# A minibinder against an HPt domain-containing protein, swap by swap

The target is an HPt domain-containing protein from Eubacteriales.

Target sequence: MQRTDRAAFGISDFYEAVGGDLDEVIDRLEDLDMVKENLLDFSEDTAYAELTENLRKNDSKDAFRAAHTLKGICYTFGIGRLGDSAAAICEELRRGAFPTGEMTERLTKEYDLVIRAIGRLRDGR

Starting binder sequence: MRPEIRRLLEKARREAERAYEAFEREYDGSGELPEASKKHLRIVRSYFREAARLSDDPRRYRAIVSYVDIILAFPMAPERQLERLMAKIDELLA

A model of the two together, with the target as the first chain:
Amino acid sequence: MQRTDRAAFGISDFYEAVGGDLDEVIDRLEDLDMVKENLLDFSEDTAYAELTENLRKNDSKDAFRAAHTLKGICYTFGIGRLGDSAAAICEELRRGAFPTGEMTERLTKEYDLVIRAIGRLRDGR
Amino acid sequence: MRPEIRRLLEKARREAERAYEAFEREYDGSGELPEASKKHLRIVRSYFREAARLSDDPRRYRAIVSYVDIILAFPMAPERQLERLMAKIDELLA
Repeated sequence: MQRTDRAAFGISDFYEAVGGDLDEVIDRLEDLDMVKENLLDFSEDTAYAELTENLRKNDSKDAFRAAHTLKGICYTFGIGRLGDSAAAICEELRRGAFPTGEMTERLTKEYDLVIRAIGRLRDGR
Repeated sequence: MRPEIRRLLEKARREAERAYEAFEREYDGSGELPEASKKHLRIVRSYFREAARLSDDPRRYRAIVSYVDIILAFPMAPERQLERLMAKIDELLA
């Protein structure tokens, strides 16, 4: 049986890992279990996949919509680093430009960080 | 709980169930909530806003308003989100 000397990975650890703001989210929801369940729901959301697919297809309207959605979800749940990367892409698309390779690499890096942290939250490890 | 607040929560509970029933009937797998579900959710929100206004400790009711707003804006897992909403209202009524 696993010993408990390995600290459980909880909501506070998640926000630390992603550089986010738990206090703002808990002020809204007042319930740590609700925060956790919504973060688990985020891992199933399609906005990131839609953003990357529509950028690949050069579909700026649908890419903008996906970036705007991803930004909104991230800021709502206090995931500001990923949110900022989505916002930067959203702004370029609003201006009629496509994001640079650096911007899309940053988006992917920040998204992977969040998804890995959600996985740890789900497993409690 | 004040009787008038309890009555608002009971009305909200029925509207949350109607939102779920509309979801079961009309959901097409797109990830978007049916319009009927959204209409019932807005009514849930209205009842909870009123409960918060009447209460000496409105935090619990405002949290439900916030959660309804999240479901309306970001239906990431809409069936689970609606079930959680009903469960939270039931906890308040218990």

All structures and binding changes below are a computational model's predictions; none of them has been observed in an experiment.

## Round 1: Y67->N

Against the target, the Y67->N variant is predicted to perform far better than the parent sequence, meaning the best design so far, which here is the starting design. N67 becomes part of the parent.

Position 67 is in the binder's helix 3. Y67 packs against target L29 and M34, while N67 keeps only M34. Nearby, binder R62 gains a salt bridge with target E30 and K88 gains one with E37, though E32 loses its salt bridge with R65. A smaller polar side chain may simply suit this spot better than a bulky aromatic one.

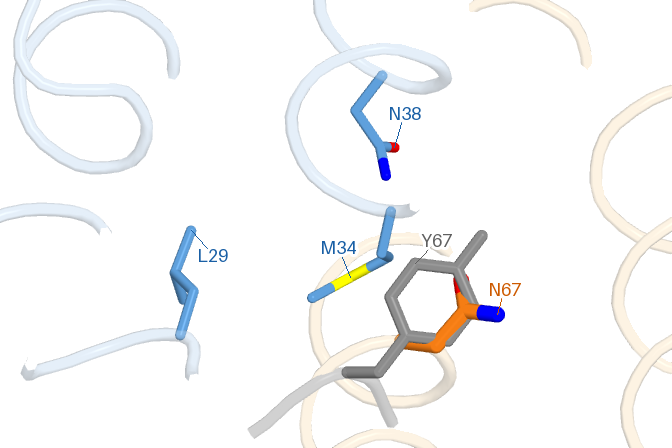
Close-up of Y67->N with target L29, M34 and N38; the old side chain is gray, the new one orange and the target's residues blue. In every panel, a dashed line is a polar contact in that particular model; some don't hold up in repeat predictions, and the text doesn't count them.

## Round 2: R62->H / R84->Y

The sequence containing R62->H and R84->Y is predicted to bind the target more loosely than the parent sequence, which stays as it was.

R62, in helix 3, holds target E30 through a salt bridge; H62 makes only slight contact there. R84, in helix 4, packs on target E37 and forms salt bridges with E37 and D41. Y84 packs on M34 and E37 and hydrogen-bonds to the backbone of M34, but it has no charge to offer D41. Lost positive charge facing acidic residues is a likely reason, though the two swaps can't be separated.

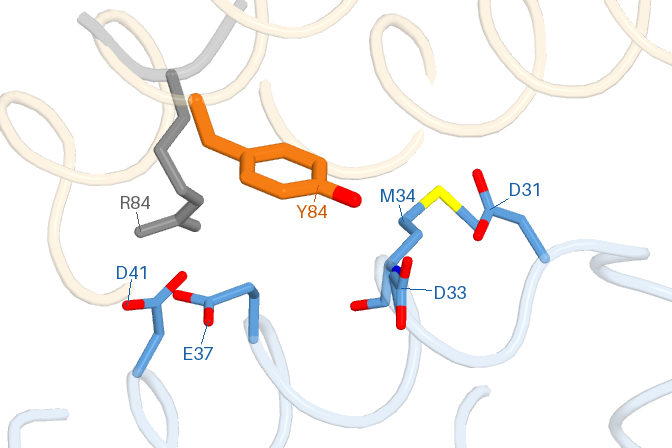
Close-up of R84->Y with target D31, D33, M34, E37 and D41.

## Round 3: Q81->K / K88->R

Logged Q81->K and K88->R. Predicted affinity for the target: much worse than the parent's, so neither swap is kept.

Both positions are in helix 4. Q81 lies lightly against target N38 and D41, and K81 does the same. K88 has a salt bridge with E37; R88 keeps it, adds one with D31 and packs on M34. On paper the new interface looks richer, so the contacts don't explain the drop. It's a useful warning against judging a design by its list of contacts.

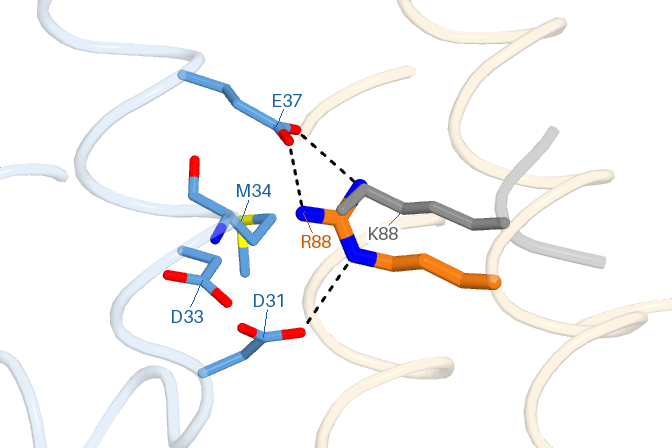
Close-up of K88->R with target D31, D33, M34 and E37.

## Round 4: I70->A / A77->V

The I70->A / A77->V variant shows much poorer predicted binding than the parent sequence, which carries on unchanged.

I70 sits in helix 3 and packs on target M34 and F77. A70 only grazes T76 and F77. A77, in the loop before helix 4, packs on target D41, and V77 still does. The likeliest reason is the greasy surface lost when isoleucine shrinks to alanine, but no variant here tests I70->A on its own.

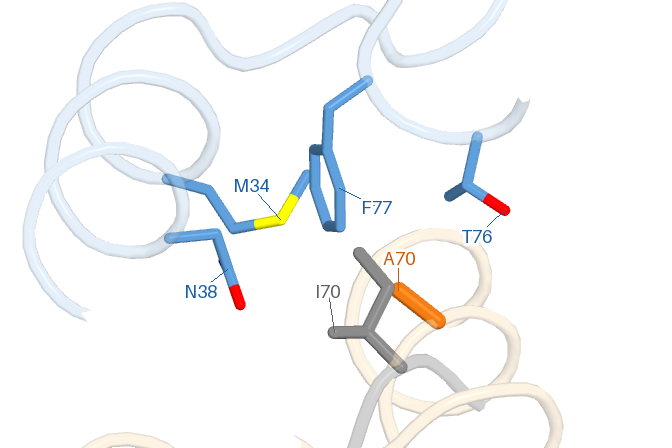
Close-up of I70->A with target M34, N38, T76 and F77.

## Round 5: R14->E / S66->N

Against the target, the R14->E / S66->N variant is predicted to perform better than the parent sequence. Both swaps are carried forward.

Position 14, in helix 1, has no steady contact with the target before or after. Position 66, in helix 3, changes more: S66 only brushes L29 and M34, whereas the side chain of N66 hydrogen-bonds to the backbone of target R28 and L29 and packs on L29. The longer, polar amide side chain plausibly explains the gain, although R14->E came along with it and could have contributed.

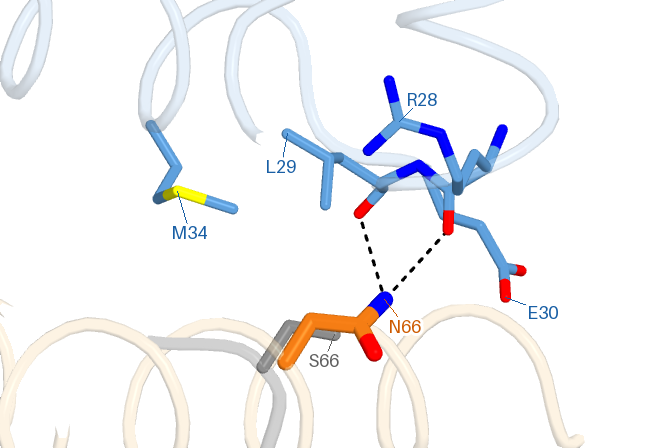
Close-up of S66->N with target R28, L29, E30 and M34.

## Round 6: Q81->E

The sequence containing Q81->E is predicted to bind the target much more loosely than the parent sequence, so Q81 stays.

In the current parent, Q81 hydrogen-bonds to target N38. E81 has no steady contact with the target at all, and binder R59, over in helix 3, loses its salt bridge with E30. Only one residue changed, so the predicted loss belongs to this swap. The missing hydrogen bond may be part of the reason.

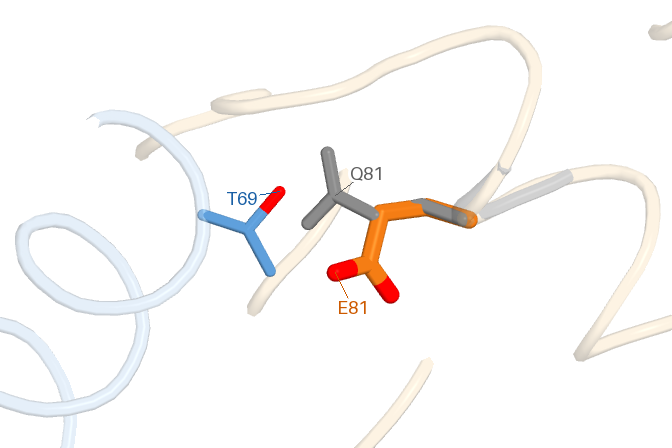
Close-up of Q81->E, with the old binder laid onto the new pose and target T69 drawn.

## Round 7: N66->Q / Q81->N

Logged N66->Q and Q81->N. Predicted affinity for the target: much worse than the parent's. The parent sequence stands.

These swaps trade one amide side chain for another of a different length. Q66 still packs on target L29 and still hydrogen-bonds to backbone, now that of R28 and E30 instead of R28 and L29. N81 is shorter than Q81 and swaps the hydrogen bond to N38 for light contact with N38 and D41. Elsewhere, I70 no longer packs on L29, nor M76 on D41. Side-chain length may matter at one or both positions; this pair can't say which.

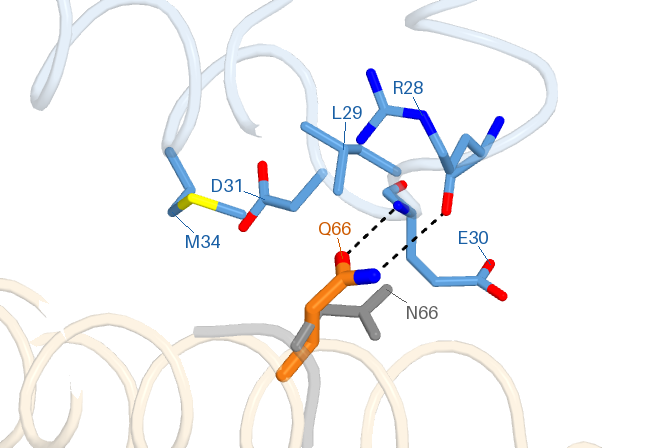
Close-up of N66->Q with target R28, L29, E30, D31 and M34.

## Round 8: N66->S / R84->K

The N66->S / R84->K variant shows much poorer predicted binding than the parent sequence, and neither swap is taken up.

The first swap restores the starting design's residue at 66. S66 falls back to light contact with target R28, L29 and M34, without the backbone hydrogen bonds. K84 stays positively charged: it keeps the salt bridge with D41 and packing on E37, but its link to E37 is now a hydrogen bond to the backbone, not a salt bridge. The shorter serine probably reaches less well, yet K84 may share the blame.

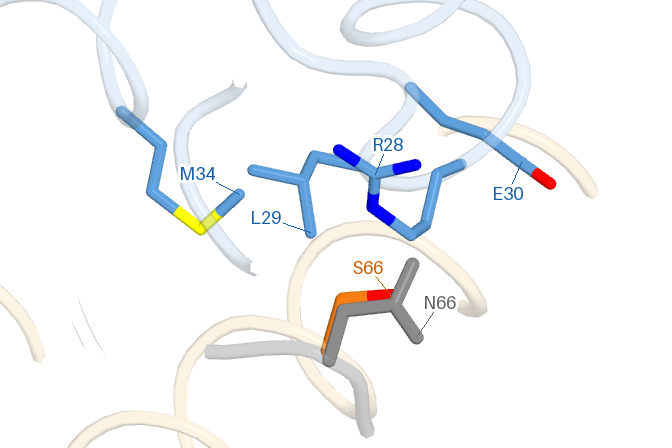
Close-up of N66->S with target R28, L29, E30 and M34.

## Round 9: R59->N / N67->V

Against the target, the R59->N / N67->V variant is predicted to perform far worse than the parent sequence, which remains in place.

Both residues are in helix 3. R59 packs on target E30 and forms a salt bridge with it; N59 hardly reaches it. V67 packs on M34, just as N67 does. R62 also loses its contacts with E30, and N66 loses its hydrogen bond to the backbone of L29. Less positive charge around E30 is a reasonable suspect, but the effect of valine at 67 remains unknown.

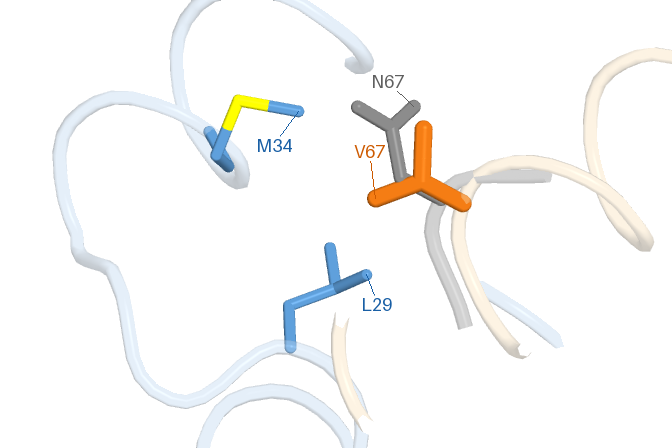
Close-up of N67->V with target L29 and M34.

## Round 10: R60->P / A77->K

The sequence containing R60->P and A77->K is predicted to bind the target more tightly than the parent sequence. Both swaps join the parent.

Position 60, in helix 3, has no steady contact with the target either way. At 77, in the loop, A77 packs on target D41; K77 packs on D41 and E44 and adds a salt bridge with E44. A positive charge beside acidic residues is the natural explanation, and it comes even as R59 loses its salt bridge with E30. Still, R60->P wasn't tested apart from it.

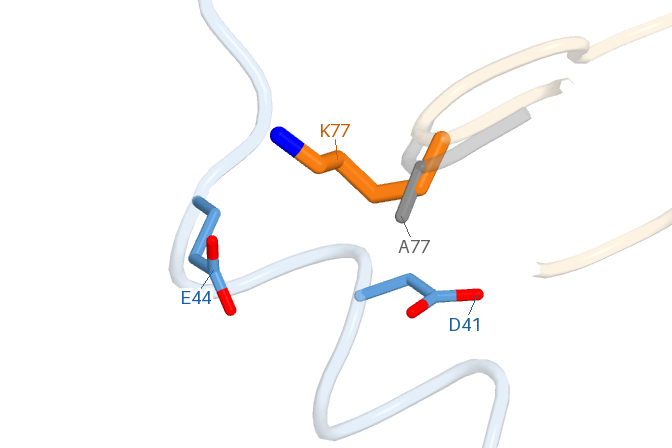
Close-up of A77->K with target D41 and E44.

## Round 11: F74->H / Q81->K

Logged F74->H and Q81->K. Predicted affinity for the target: much worse than the parent's, so both are dropped.

F74, in the loop, packs on target G72 and I73. H74 holds on to those, packs on T76 and hydrogen-bonds to it as well. K81 hydrogen-bonds to N38, where the parent's Q81 now makes only light contact. M76 stops packing on N38. Histidine is more polar than phenylalanine and may fit this greasy spot less well, but the contacts alone wouldn't lead you to expect so large a drop.

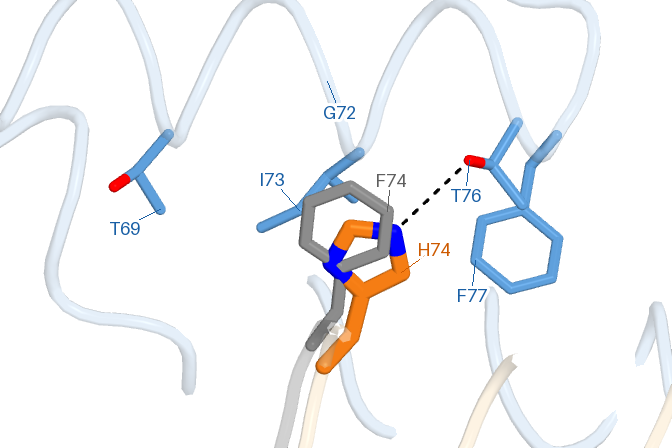
Close-up of F74->H with target T69, G72, I73, T76 and F77.

## Round 12: Q81->N / R84->F

The Q81->N / R84->F variant shows much poorer predicted binding than the parent sequence, which doesn't change.

Before the swaps, Q81 lightly touches target N38 and D41, while R84 packs on E37 and makes salt bridges with E37 and D41. Afterwards the model has no placement of the binder it can trust, so the new contacts can't be read. Phenylalanine can't replace arginine's charge, which is one plausible cause among the two swaps.

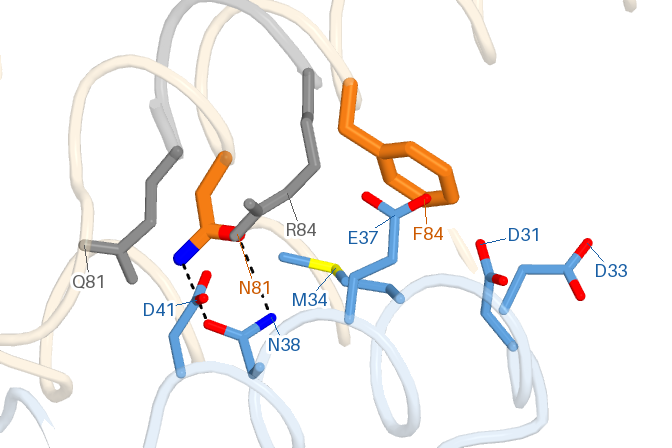
Close-up of R84->F and Q81->N with target D31, D33, M34, E37, N38 and D41.

## Round 13: S55->A

Against the target, the S55->A variant is predicted to perform about on par with the parent sequence. It isn't carried forward.

Position 55 is in a loop, and neither S55 nor A55 has steady contact with the target. A small swap away from the interface would be expected to matter little.

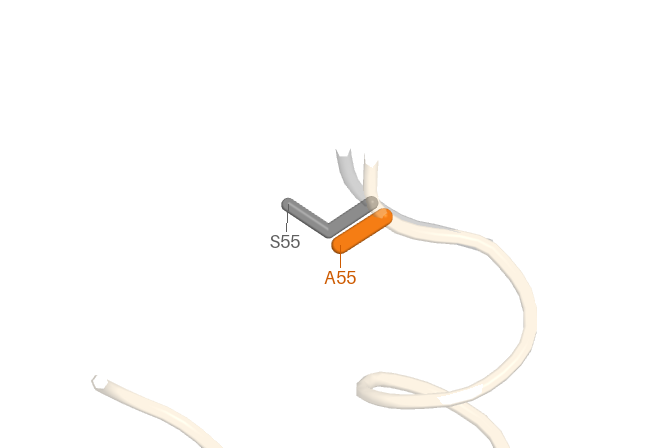
Close-up of S55->A, with no target residue close enough to be drawn.

## Round 14: M76->Y / Q81->V

The sequence containing M76->Y and Q81->V is predicted to bind the target much more loosely than the parent sequence, so M76 and Q81 remain.

M76, in the loop, packs on target N38, D41, F42, D45 and I73. Q81 adds light contact with N38 and D41. With both swapped, the predicted pose is too uncertain to show what Y76 or V81 does. Tyrosine is bulkier and more rigid than methionine, so it may not fit the same space, but that is a guess the contacts can't check.

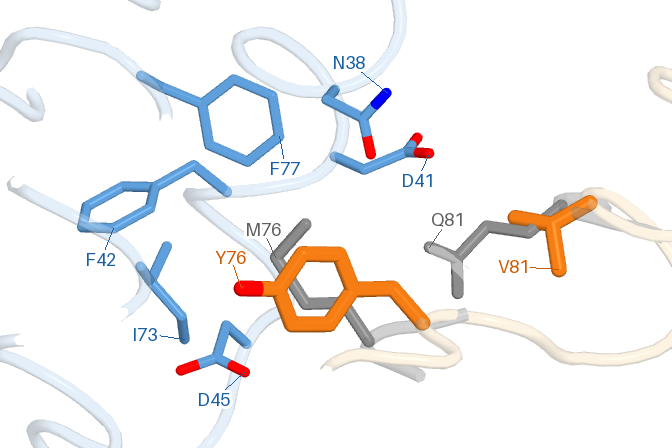
Close-up of M76->Y and Q81->V with target N38, D41, F42, D45, I73 and F77.

## Round 15: Q81->Y

Logged Q81->Y. Predicted affinity for the target: much worse than the parent's. Q81 stays.

Y81 makes slight contact with target N38 and none with D41. Around it, M76 gives up packing on D41 for F77, and N66 stops packing on L29. This is a single swap, so the loss is its own. The large aromatic ring may be disturbing its neighbors.

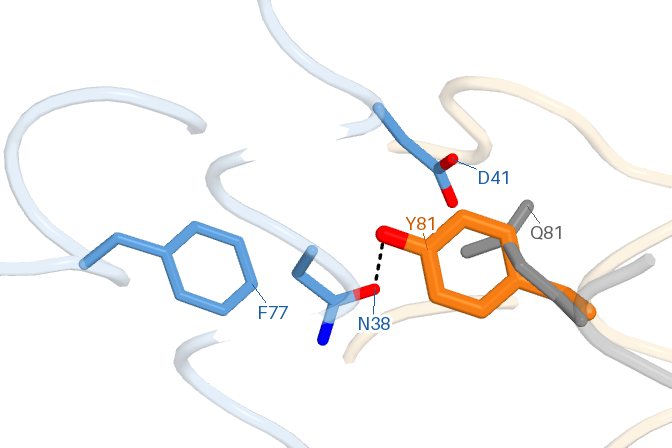
Close-up of Q81->Y with target N38, D41 and F77.

## Round 16: Q81->K

The Q81->K variant shows much poorer predicted binding than the parent sequence, which is kept.

This isolates a swap seen earlier in pairs. K81 touches target N38 and D41 as lightly as Q81 does, but M76 no longer packs on N38 or I73. Lysine's charge near D41 brings no predicted benefit, and the direct contacts don't say why. Since Q81->K is costly alone, the earlier pairs containing it say little about K88->R or F74->H.

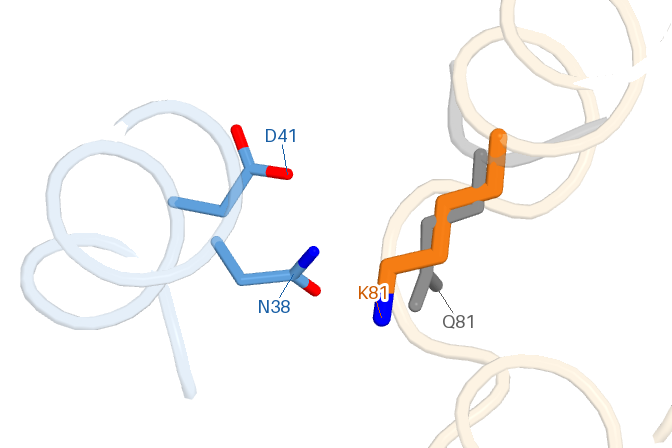
Close-up of Q81->K with target N38 and D41.

## Round 17: R62->F / I70->W

Against the target, the R62->F / I70->W variant is predicted to perform far worse than the parent sequence. Neither swap goes forward.

In the parent, R62 packs on target E30 and forms a salt bridge with it, and I70 packs on L29, M34, T76 and F77. The swapped version has no reliable pose to compare. F62 lacks the charge for E30, and W70 is much larger than isoleucine; either could be the problem.

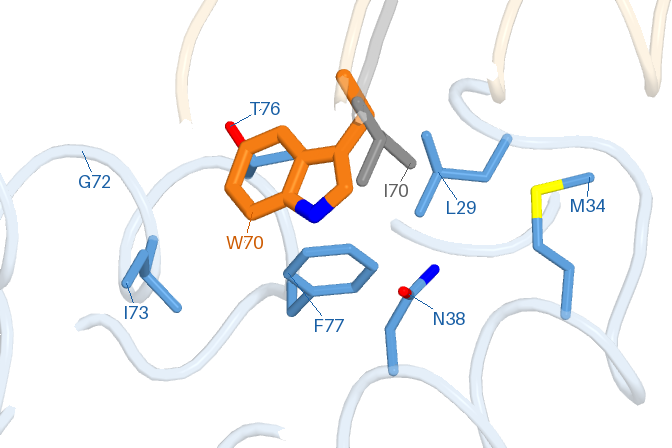
Close-up of I70->W with target L29, M34, N38, G72, I73, T76 and F77.

## Round 18: F74->G / K88->R

The sequence containing F74->G and K88->R is predicted to bind the target much more loosely than the parent sequence, which stands.

G74 has no side chain to pack on target G72 and I73, so F74's contacts vanish. R88 keeps the salt bridge with D31, adds one with E37 and packs on M34. Losing the aromatic ring is the likelier cause, though K88->R hasn't been tested alone.

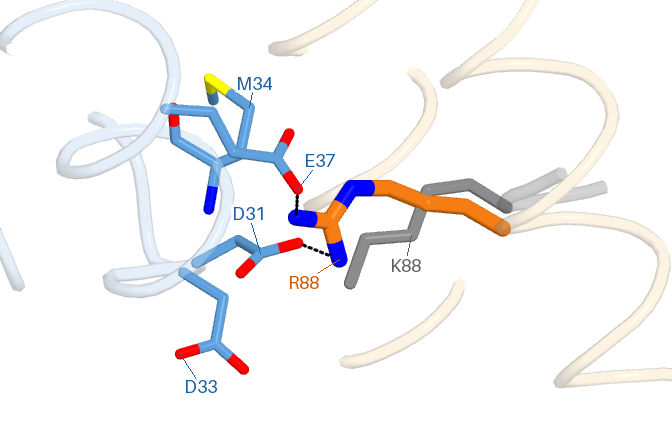
Close-up of K88->R with target D31, D33, M34 and E37.

## Round 19: A63->V / R84->V

Logged A63->V and R84->V. Predicted affinity for the target: much worse than the parent's, and both are set aside.

A63, in helix 3, lightly touches target L29, E30 and D31; V63 packs on E30 and D31. V84 still packs on E37 but loses the salt bridges with E37 and D41. N66 also loses its packing on L29 and its hydrogen bond to the backbone of R28. The missing charge at 84 is a plausible reason, with V63 as a possible accomplice.

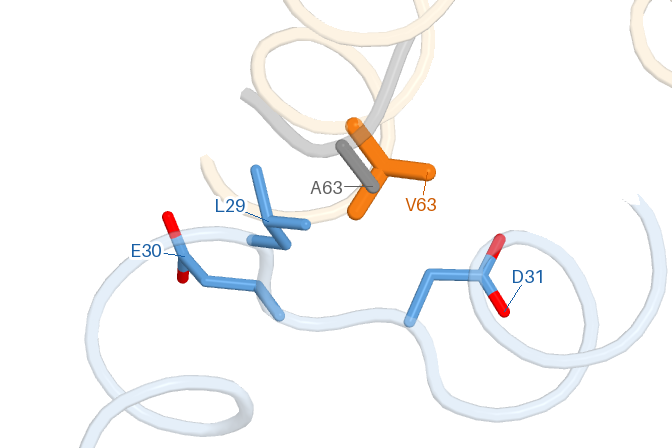
Close-up of A63->V with target L29, E30 and D31.

## The overall best

The best design is the parent sequence from round 10, carrying R14->E, R60->P, S66->N, Y67->N and A77->K. It is predicted to bind far better than the starting design.

Final binder sequence: MRPEIRRLLEKAREEAERAYEAFEREYDGSGELPEASKKHLRIVRSYFREAARLSDDPRPYRAIVNNVDIILAFPMKPERQLERLMAKIDELLA

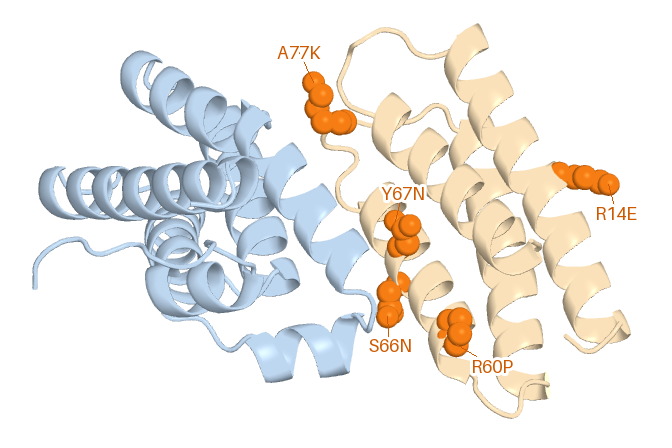
The whole final complex, with the target pale blue, the binder pale orange and the side chains that differ from the start as orange spheres.

## What this target wants from a binder

The predictions favor a greasy core ringed by positive charge. In the core, I70 packs on target L29, M34, T76 and F77, F74 on G72 and I73, and M76 on N38, D41, F42, D45 and I73. Every replacement tried at these positions did much worse, but always alongside another swap, so keeping them is sensible rather than proven.

Around the core, the target is acidic. R62 faces E30, K77 faces E44, R80 faces D41 and E44, R84 faces E37 and D41, and K88 faces D31. Positive side chains suit these places. At 84, uncharged Y, F and V and even the charged K all came in worse, each with a partner swap, so arginine is the safest choice. Extra contacts from R88 never came with a better result.

In helix 3, the predictions favor asparagine at 67 over tyrosine, the clearest single gain. Asparagine at 66 also looks good, with both Q and S in worse pairs, though no swap there was tested alone.

Leave Q81 as it is. E, Y and K each cost a lot on their own, and N and V did no better in pairs. Its light contacts don't explain why, and charge can't be the whole story, since both signs fail.